The target was a DUF6922 domain-containing protein from Bacillota.

Target sequence: MDSQTQIPEKFKKFFWDIEFEDLDIQRHKAFIITRLLNFGDQDCIKWLFSTYSKGEIKDVVKNSRSLLKKPARFWQLYFDLKEDEMRCFEVFKKMEGMFPF

Starting minibinder: SDGMTDEEEAEILKNLREMLRVASAEIHRRGGNLPLKEIQKVFAKSGRKVLLEAGVSEEVVKKHKEWIVLAMYNYYQEYTEKYGFEKFYKALQ

Predicted starting complex, target first:
Amino acid sequence: MDSQTQIPEKFKKFFWDIEFEDLDIQRHKAFIITRLLNFGDQDCIKWLFSTYSKGEIKDVVKNSRSLLKKPARFWQLYFDLKEDEMRCFEVFKKMEGMFPF
Amino acid sequence: SDGMTDEEEAEILKNLREMLRVASAEIHRRGGNLPLKEIQKVFAKSGRKVLLEAGVSEEVVKKHKEWIVLAMYNYYQEYTEKYGFEKFYKALQ
Repeated sequence: MDSQTQIPEKFKKFFWDIEFEDLDIQRHKAFIITRLLNFGDQDCIKWLFSTYSKGEIKDVVKNSRSLLKKPARFWQLYFDLKEDEMRCFEVFKKMEGMFPF
Repeated sequence: SDGMTDEEEAEILKNLREMLRVASAEIHRRGGNLPLKEIQKVFAKSGRKVLLEAGVSEEVVKKHKEWIVLAMYNYYQEYTEKYGFEKFYKALQ
């Protein structure tokens, strides 16, 4: 039995801005992983790790410009990564330098 | 990965303050307390408007629509959690 070609319906709420039925687990891997790392609940995270390898997820954590700060810190610690190994922290530093709040 | 070049990233980020200013004004007009989904819609509209007016191509704006909203939201969420929306709004005016 092949892996499913669609994300479980119960997670549709995390993809509010697109046509959920158009998502393909293989074609849209980076998008799906990033979205669920940012917004997913515990059930989403269990599904994510059952669907993609730990290495695939770690690669997204390292290379994404799109992680939010709180998720980025959580996944940094989970994967035992340094800030300079994650592209999103470089982006955060650039953003902070642009307005001195 | 996401197909964004460093030049595209920099071009978008140099407009980030203005995108947030325009968005904060709209959120403020609506009472300053919107659900997340509505805030993200405001960010999408404000981000697009500001970037197009700044001369960023329609193609770049469409290509990076999600990233633009997430960049705005990331700063908005952190600041408003620490200091509240009213300070965020006023700091941008």

All structures and outcomes here were predicted by computation, and none was measured in an experiment.

The first design, E9W, was predicted to bind less tightly than the starting binder, which remained the baseline. In the binder's first helix, E9 had formed salt bridges with target R65 and K94. Tryptophan put a bulky, uncharged ring where a carboxylate had complemented those positive side chains, which probably explained the loss. The variant could not be placed reliably on the target, so its contacts were unknown.

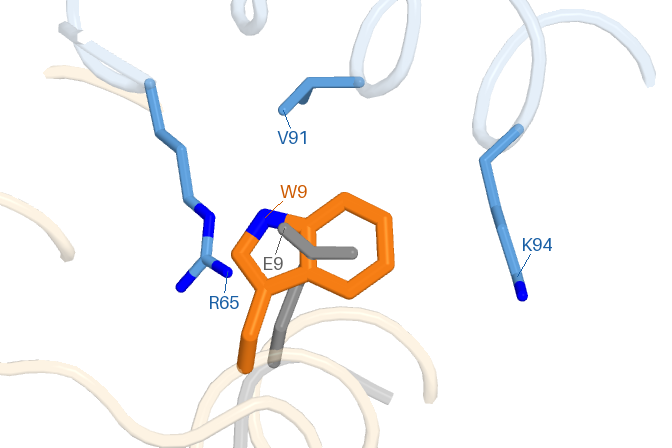
E9W near target R65, V91 and K94, with the old side chain in gray, the new one in orange and target residues in blue. These views use one predicted model apiece and draw its polar contacts as dashes; the discussion ignores those that don't recur across predictions.

The computed consequence of E66L was weakened binding, and the replacement was dropped. E66, in the binder's third helix, had rested against target F31 and paired with target R35. Leucine could offer a greasy surface to the ring but no counter-charge to the arginine. With no trustworthy model of this complex, the cause of the loss stayed uncertain.

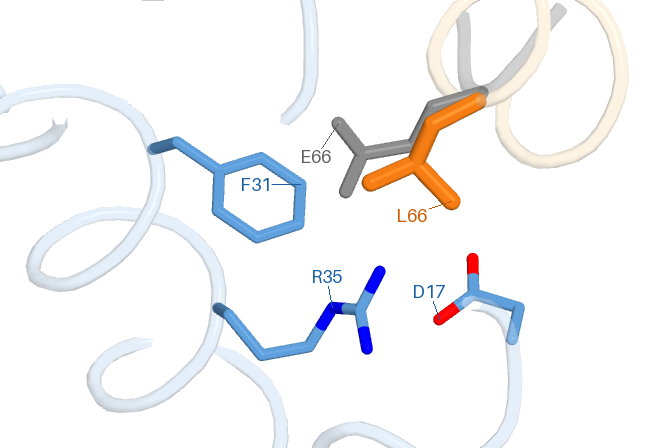
E66L with target D17, F31 and R35.

With L20Y, the binder was expected to hold the target about as strongly as before, so the baseline kept its leucine. Both side chains reached from the first helix to target F99. Elsewhere, binder D2 gained a hydrogen bond to the backbone of target R65 and binder A71 met target M95, but neither these additions nor the aromatic ring brought a clear benefit.

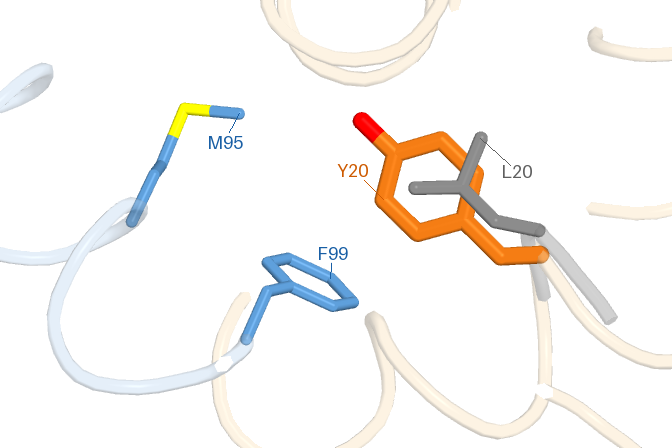
L20Y beside target M95 and F99.

Modelled in complex with the target, the E66Y design seemed no different as a binder, and it was not carried forward. Tyrosine gave up the glutamate's contacts with target F31 and R35 and lay against target D17 and I18 instead. The new packing may have made up for the missing salt bridge, which was evidently dispensable in this particular design.

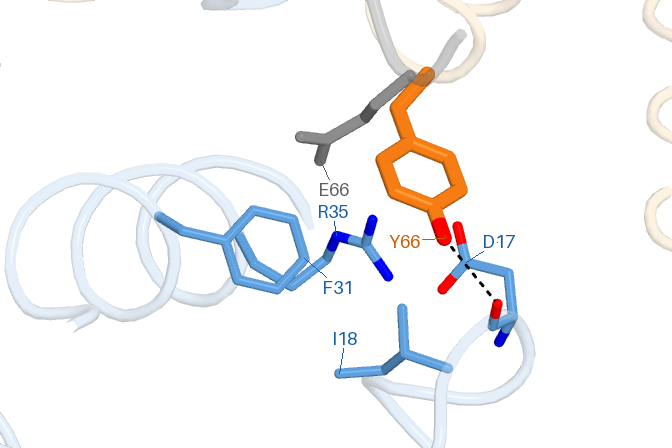
E66Y among target D17, I18, F31 and R35.

The W67F design was predicted to bind far more tightly, and it became the baseline. In the third helix, tryptophan had contacted target R65 and S66 and donated a hydrogen bond to the R65 backbone. Phenylalanine lost that bond, stayed against R65 and reached target V91. Binder L70 also picked up target L68, while binder E66 came near the similarly charged target D17. The smaller, wholly nonpolar ring probably seated the helix well enough to outweigh the lost bond and any repulsion.

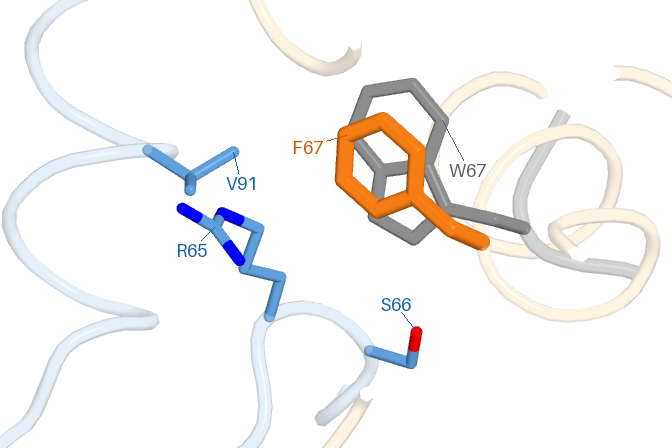
W67F with target R65, S66 and V91.

For K37E, the modelled result was preserved binding, and the baseline stayed as it was. This second-helix position leaned on target W16 whether it held lysine or glutamate. Since reversing the charge mattered so little, the contact likely relied on the methylene groups that both side chains share.

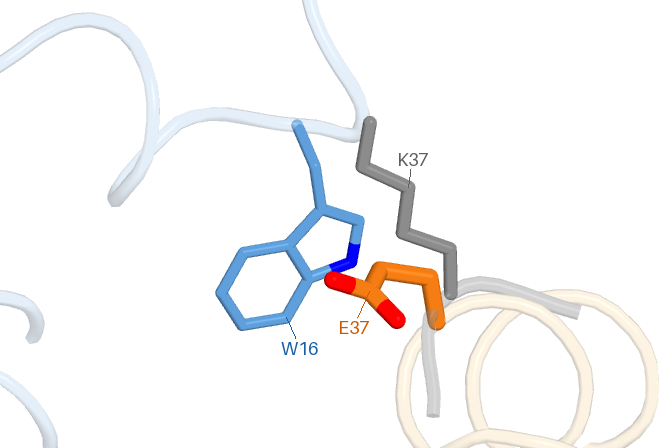
K37E next to target W16.

Given L70N, the binder was expected to grip the target more strongly, and this replacement joined W67F in the baseline. The third-helix leucine had made packing contacts with target F39, S66 and L68. Asparagine kept L68, let go of F39 and hydrogen-bonded to the S66 backbone. The backbone of binder F67 also bonded to target S66, and binder K65 formed a salt bridge with target D17, although binder Q40 lost its hydrogen bond to target W16. A short amide apparently suited the polar backbone of this target loop better than a hydrocarbon did.

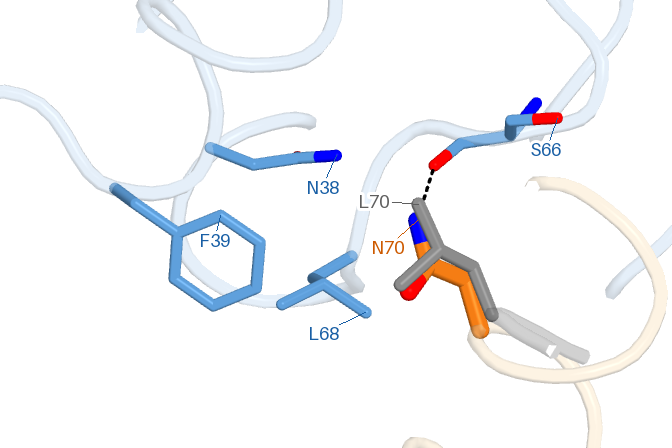
L70N among target N38, F39, S66 and L68.

In the modelled complex, S1T looked neither stronger nor weaker than the baseline and was left out. The binder's N-terminal residue only grazed target N63 as either serine or threonine, so the extra methyl group presumably had little to act on.

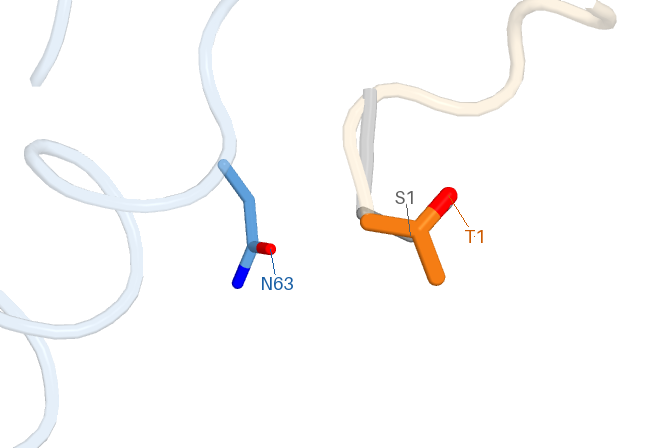
S1T near target N63.

The E9K design was predicted to bind far less tightly than the baseline and was discarded. Lysine still lay along target R65 and found a salt bridge with target E90, but it forfeited the bridges to target R65 and K94 and brought a positive charge up to the arginine. Binder D2 also lost its hydrogen bond to the R65 backbone, while binder K65 and E66 lost their contacts with target D17 and F31, respectively. Repulsion at this basic patch may have unsettled the wider interface.

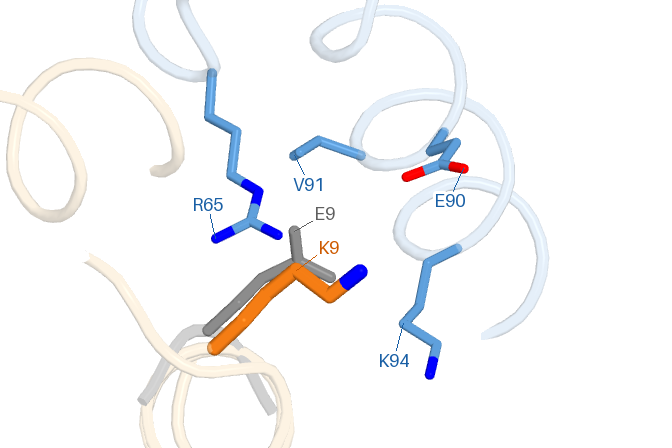
E9K with target R65, E90, V91 and K94.

The computed effect of E66F was greatly weakened binding, so glutamate stayed. Phenylalanine touched target I18 and F31 and removed the negative charge near target D17, but it could not form the salt bridge with target R35. The pairing of binder K65 with D17 disappeared too, as did the bond from the binder F67 backbone to target S66. Both had arrived with L70N, so this baseline may have had more to lose than the one that tolerated tyrosine.

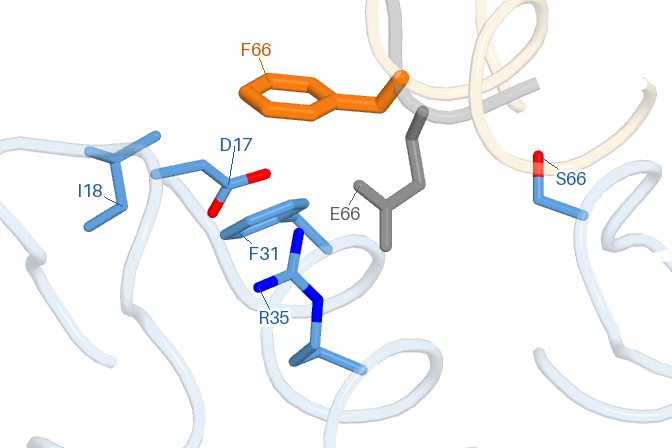
E66F among target D17, I18, F31, R35 and S66.

Carrying E66W, the binder was expected to attach much less strongly, and the baseline again stood. Tryptophan spread across target D17, F31 and R35 and hydrogen-bonded to D17, while binder E9 gained a salt bridge with target R87. As with phenylalanine, however, the R35 salt bridge and the bond between binder F67 and target S66 were gone. The added contacts apparently could not repay those losses.

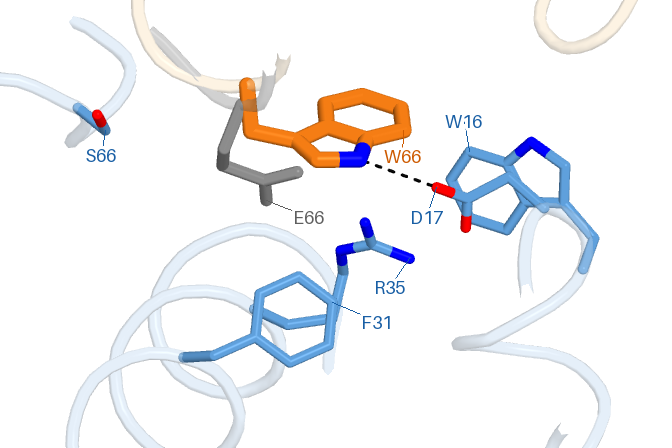
E66W surrounded by target W16, D17, F31, R35 and S66.

Modelled against the target, the L16E design appeared to bind about as well as the baseline, and it was not adopted. Glutamate kept the first-helix leucine's contacts with target M95 and F99. Burying a charge among such residues is usually costly, so the side chain may have packed through its stem and left the carboxylate in water.

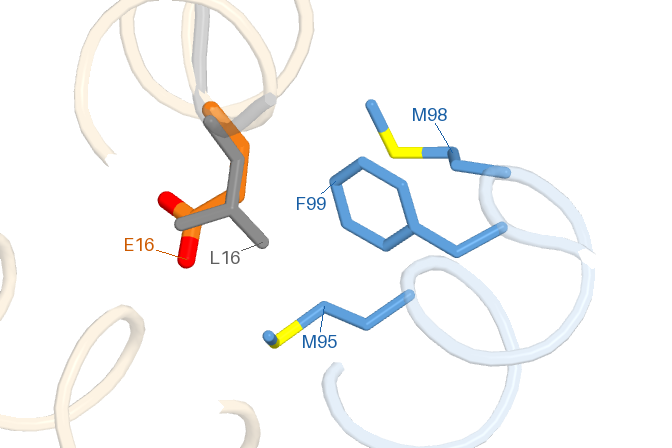
L16E beside target M95, M98 and F99.

The A71Y design was predicted to bind less tightly, so the baseline retained alanine. That small third-helix residue had touched only target M95. Tyrosine added target V91 and F92, with a hydrogen bond to the V91 backbone. Meanwhile, binder E9 gained packing against target K94 and binder L13 lost target M98. The contacts alone did not explain the decline, though the large ring might have crowded a spot better suited to a methyl group.

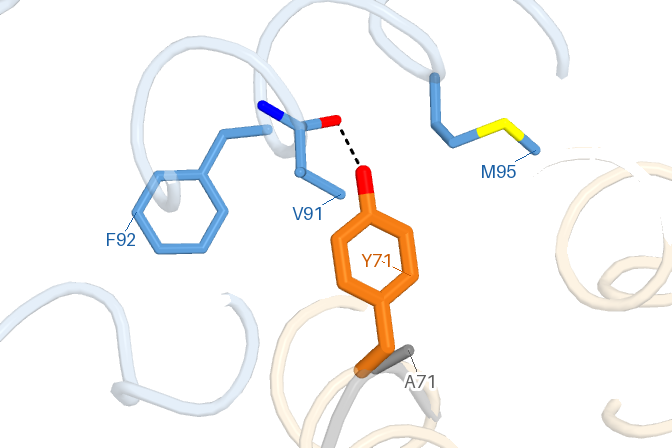
A71Y with target V91, F92 and M95.

The predicted consequence of E9I was weakened binding, and it was set aside. Isoleucine preserved the packing against target R65 but had no charge to pair with R65 or target K94. Taken with the tryptophan and lysine designs, this suggested that the negative charge itself mattered: removing it hurt, and reversing it hurt badly.

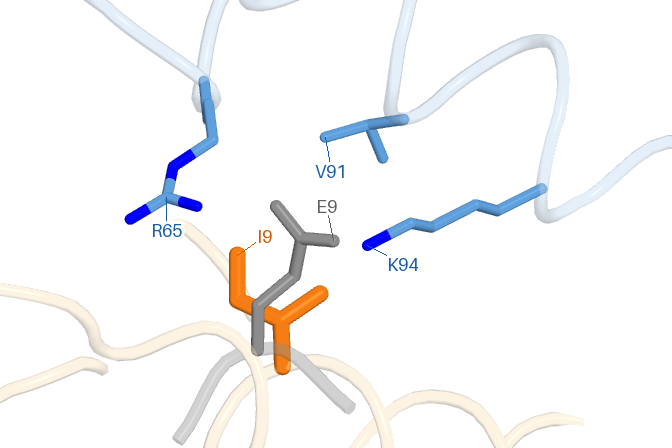
E9I near target R65, V91 and K94.

With T5S, the binder was expected to bind about as strongly, and the baseline was unchanged. Position 5 lay in the loop leading into the binder's first helix, where threonine and serine alike merely brushed target R65. Serine retained the hydroxyl, and the methyl group seemed expendable.

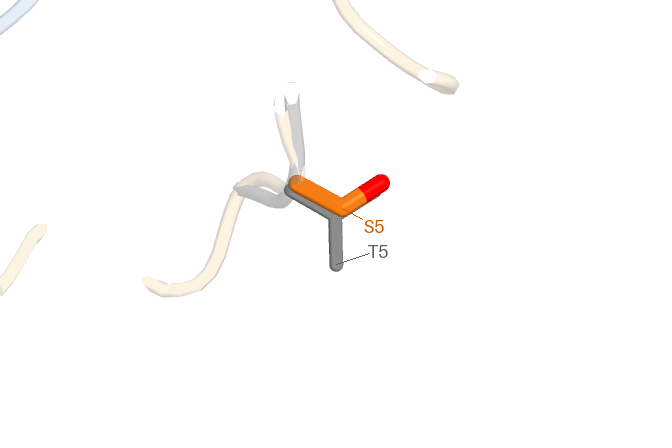
T5S, with no target residue close enough to be drawn.

The L20E design, as modelled with the target, seemed on a par with the baseline and was not kept. Glutamate made no lasting target contact where leucine had met target F99, and the binder F67 backbone lost its bond to target S66. Together with L20Y, this implied that position 20 contributed little. It also suggested that losing the F67 bond could not by itself account for the E66F and E66W results.

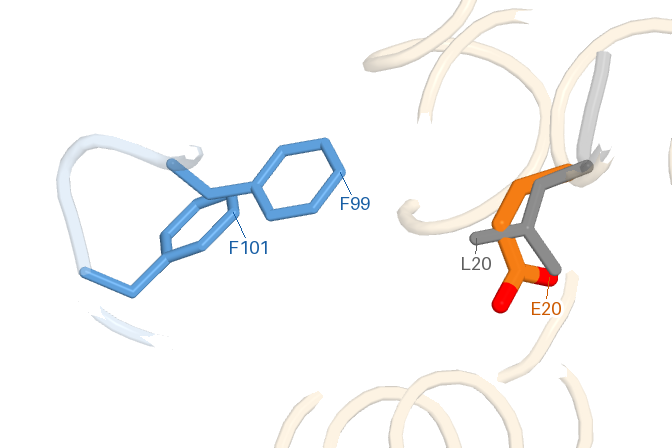
L20E with target F99 and F101.

The T5I design was predicted to bind far less tightly than the baseline and was rejected. No dependable bound arrangement emerged, and threonine's glancing contact with target R65 did not explain so large an effect. Threonine and serine often cap the start of a helix with their hydroxyl, which isoleucine lacks. Losing such a cap might have disturbed binder D2, M4, D6 and E9, all of which engaged R65.

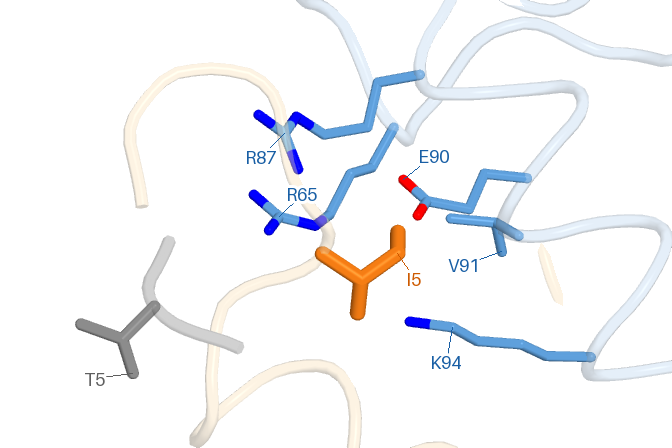
T5I laid onto the earlier design's pose, with target R65, R87, E90, V91 and K94.

The computed outcome of E81Q was preserved binding, and the baseline kept glutamate. E81, in the binder's third helix, had formed a salt bridge with target K70, whereas the similarly sized but neutral glutamine found no consistent partner. This bridge seemed worth little, as is common for charge pairs exposed to water.

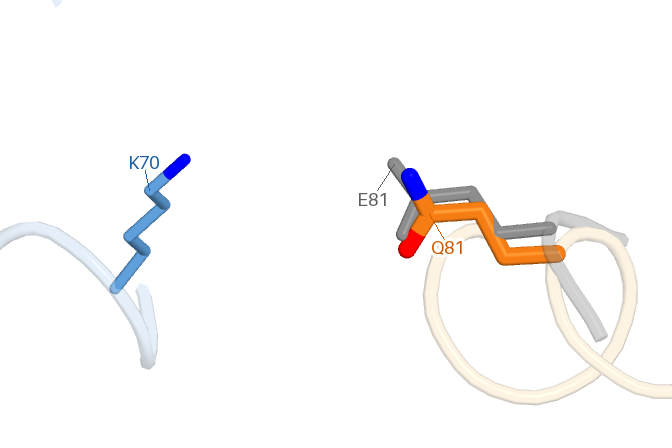
E81Q near target K70.

Once Y73L was introduced, the binder was expected to hold the target more strongly, and the replacement was kept. Tyrosine had reached from the third helix to target L68, while leucine settled against target F39, the ring that binder position 70 had released earlier. Binder K41 and A44 also closed in on target W16, and binder K65 added packing against target D17. The smaller aliphatic side chain may have let the second and third helices fit more snugly against the target.

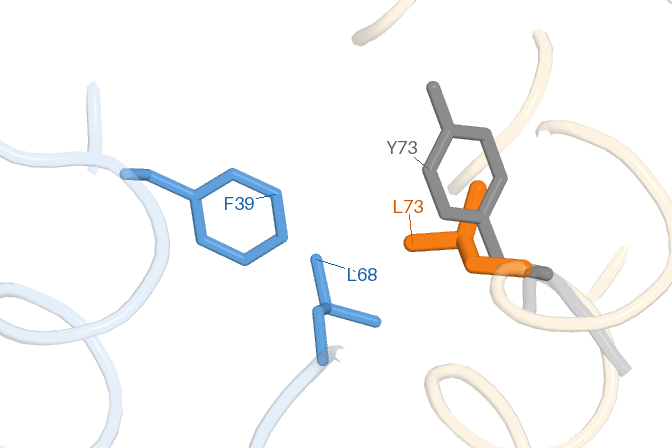
Y73L beside target F39 and L68.

The best design overall combined W67F, L70N and Y73L. It had a confidently modelled interface and was predicted to bind far more tightly than the starting binder.

Final sequence: SDGMTDEEEAEILKNLREMLRVASAEIHRRGGNLPLKEIQKVFAKSGRKVLLEAGVSEEVVKKHKEFIVNAMLNYYQEYTEKYGFEKFYKALQ

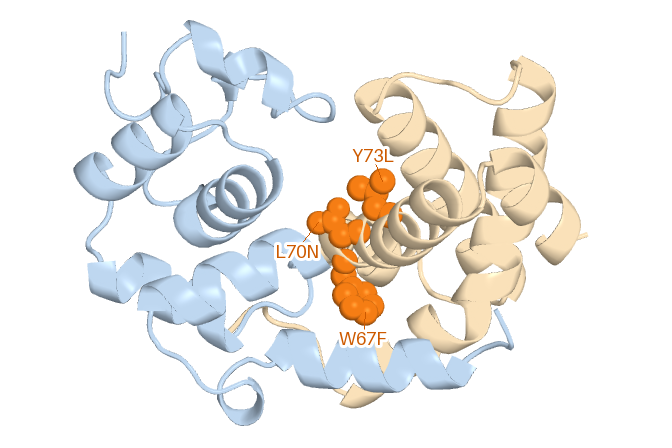
The whole final complex, with the target in pale blue, the binder in pale orange and the side chains changed by W67F, L70N and Y73L as orange spheres.

For this target, the predictions favored a third helix with modestly sized, well-matched side chains: phenylalanine at binder position 67 against target R65 and V91, a short amide at 70 for the backbone of target S66, and leucine at 73 against target F39. Each helped as a single step, though the later ones were tried only on top of the earlier ones. The predictions also favored an acid at binder position 9, facing target R65 and K94, and alanine over tyrosine at 71, beside target M95. Glutamate, paired with target R35, was the safest choice at binder position 66, although tyrosine matched it in the starting design. Position 5 did best with a small hydroxyl-bearing residue despite hardly contacting the target.

Binder positions 1, 16, 20, 37 and 81 tolerated the replacements tried without clear gain. The changes to avoid, by these predictions, were a neutral or positive residue at 9, isoleucine at 5, a bulky ring at 71, and leucine, phenylalanine or tryptophan at 66, even where the larger side chain touched more of the target.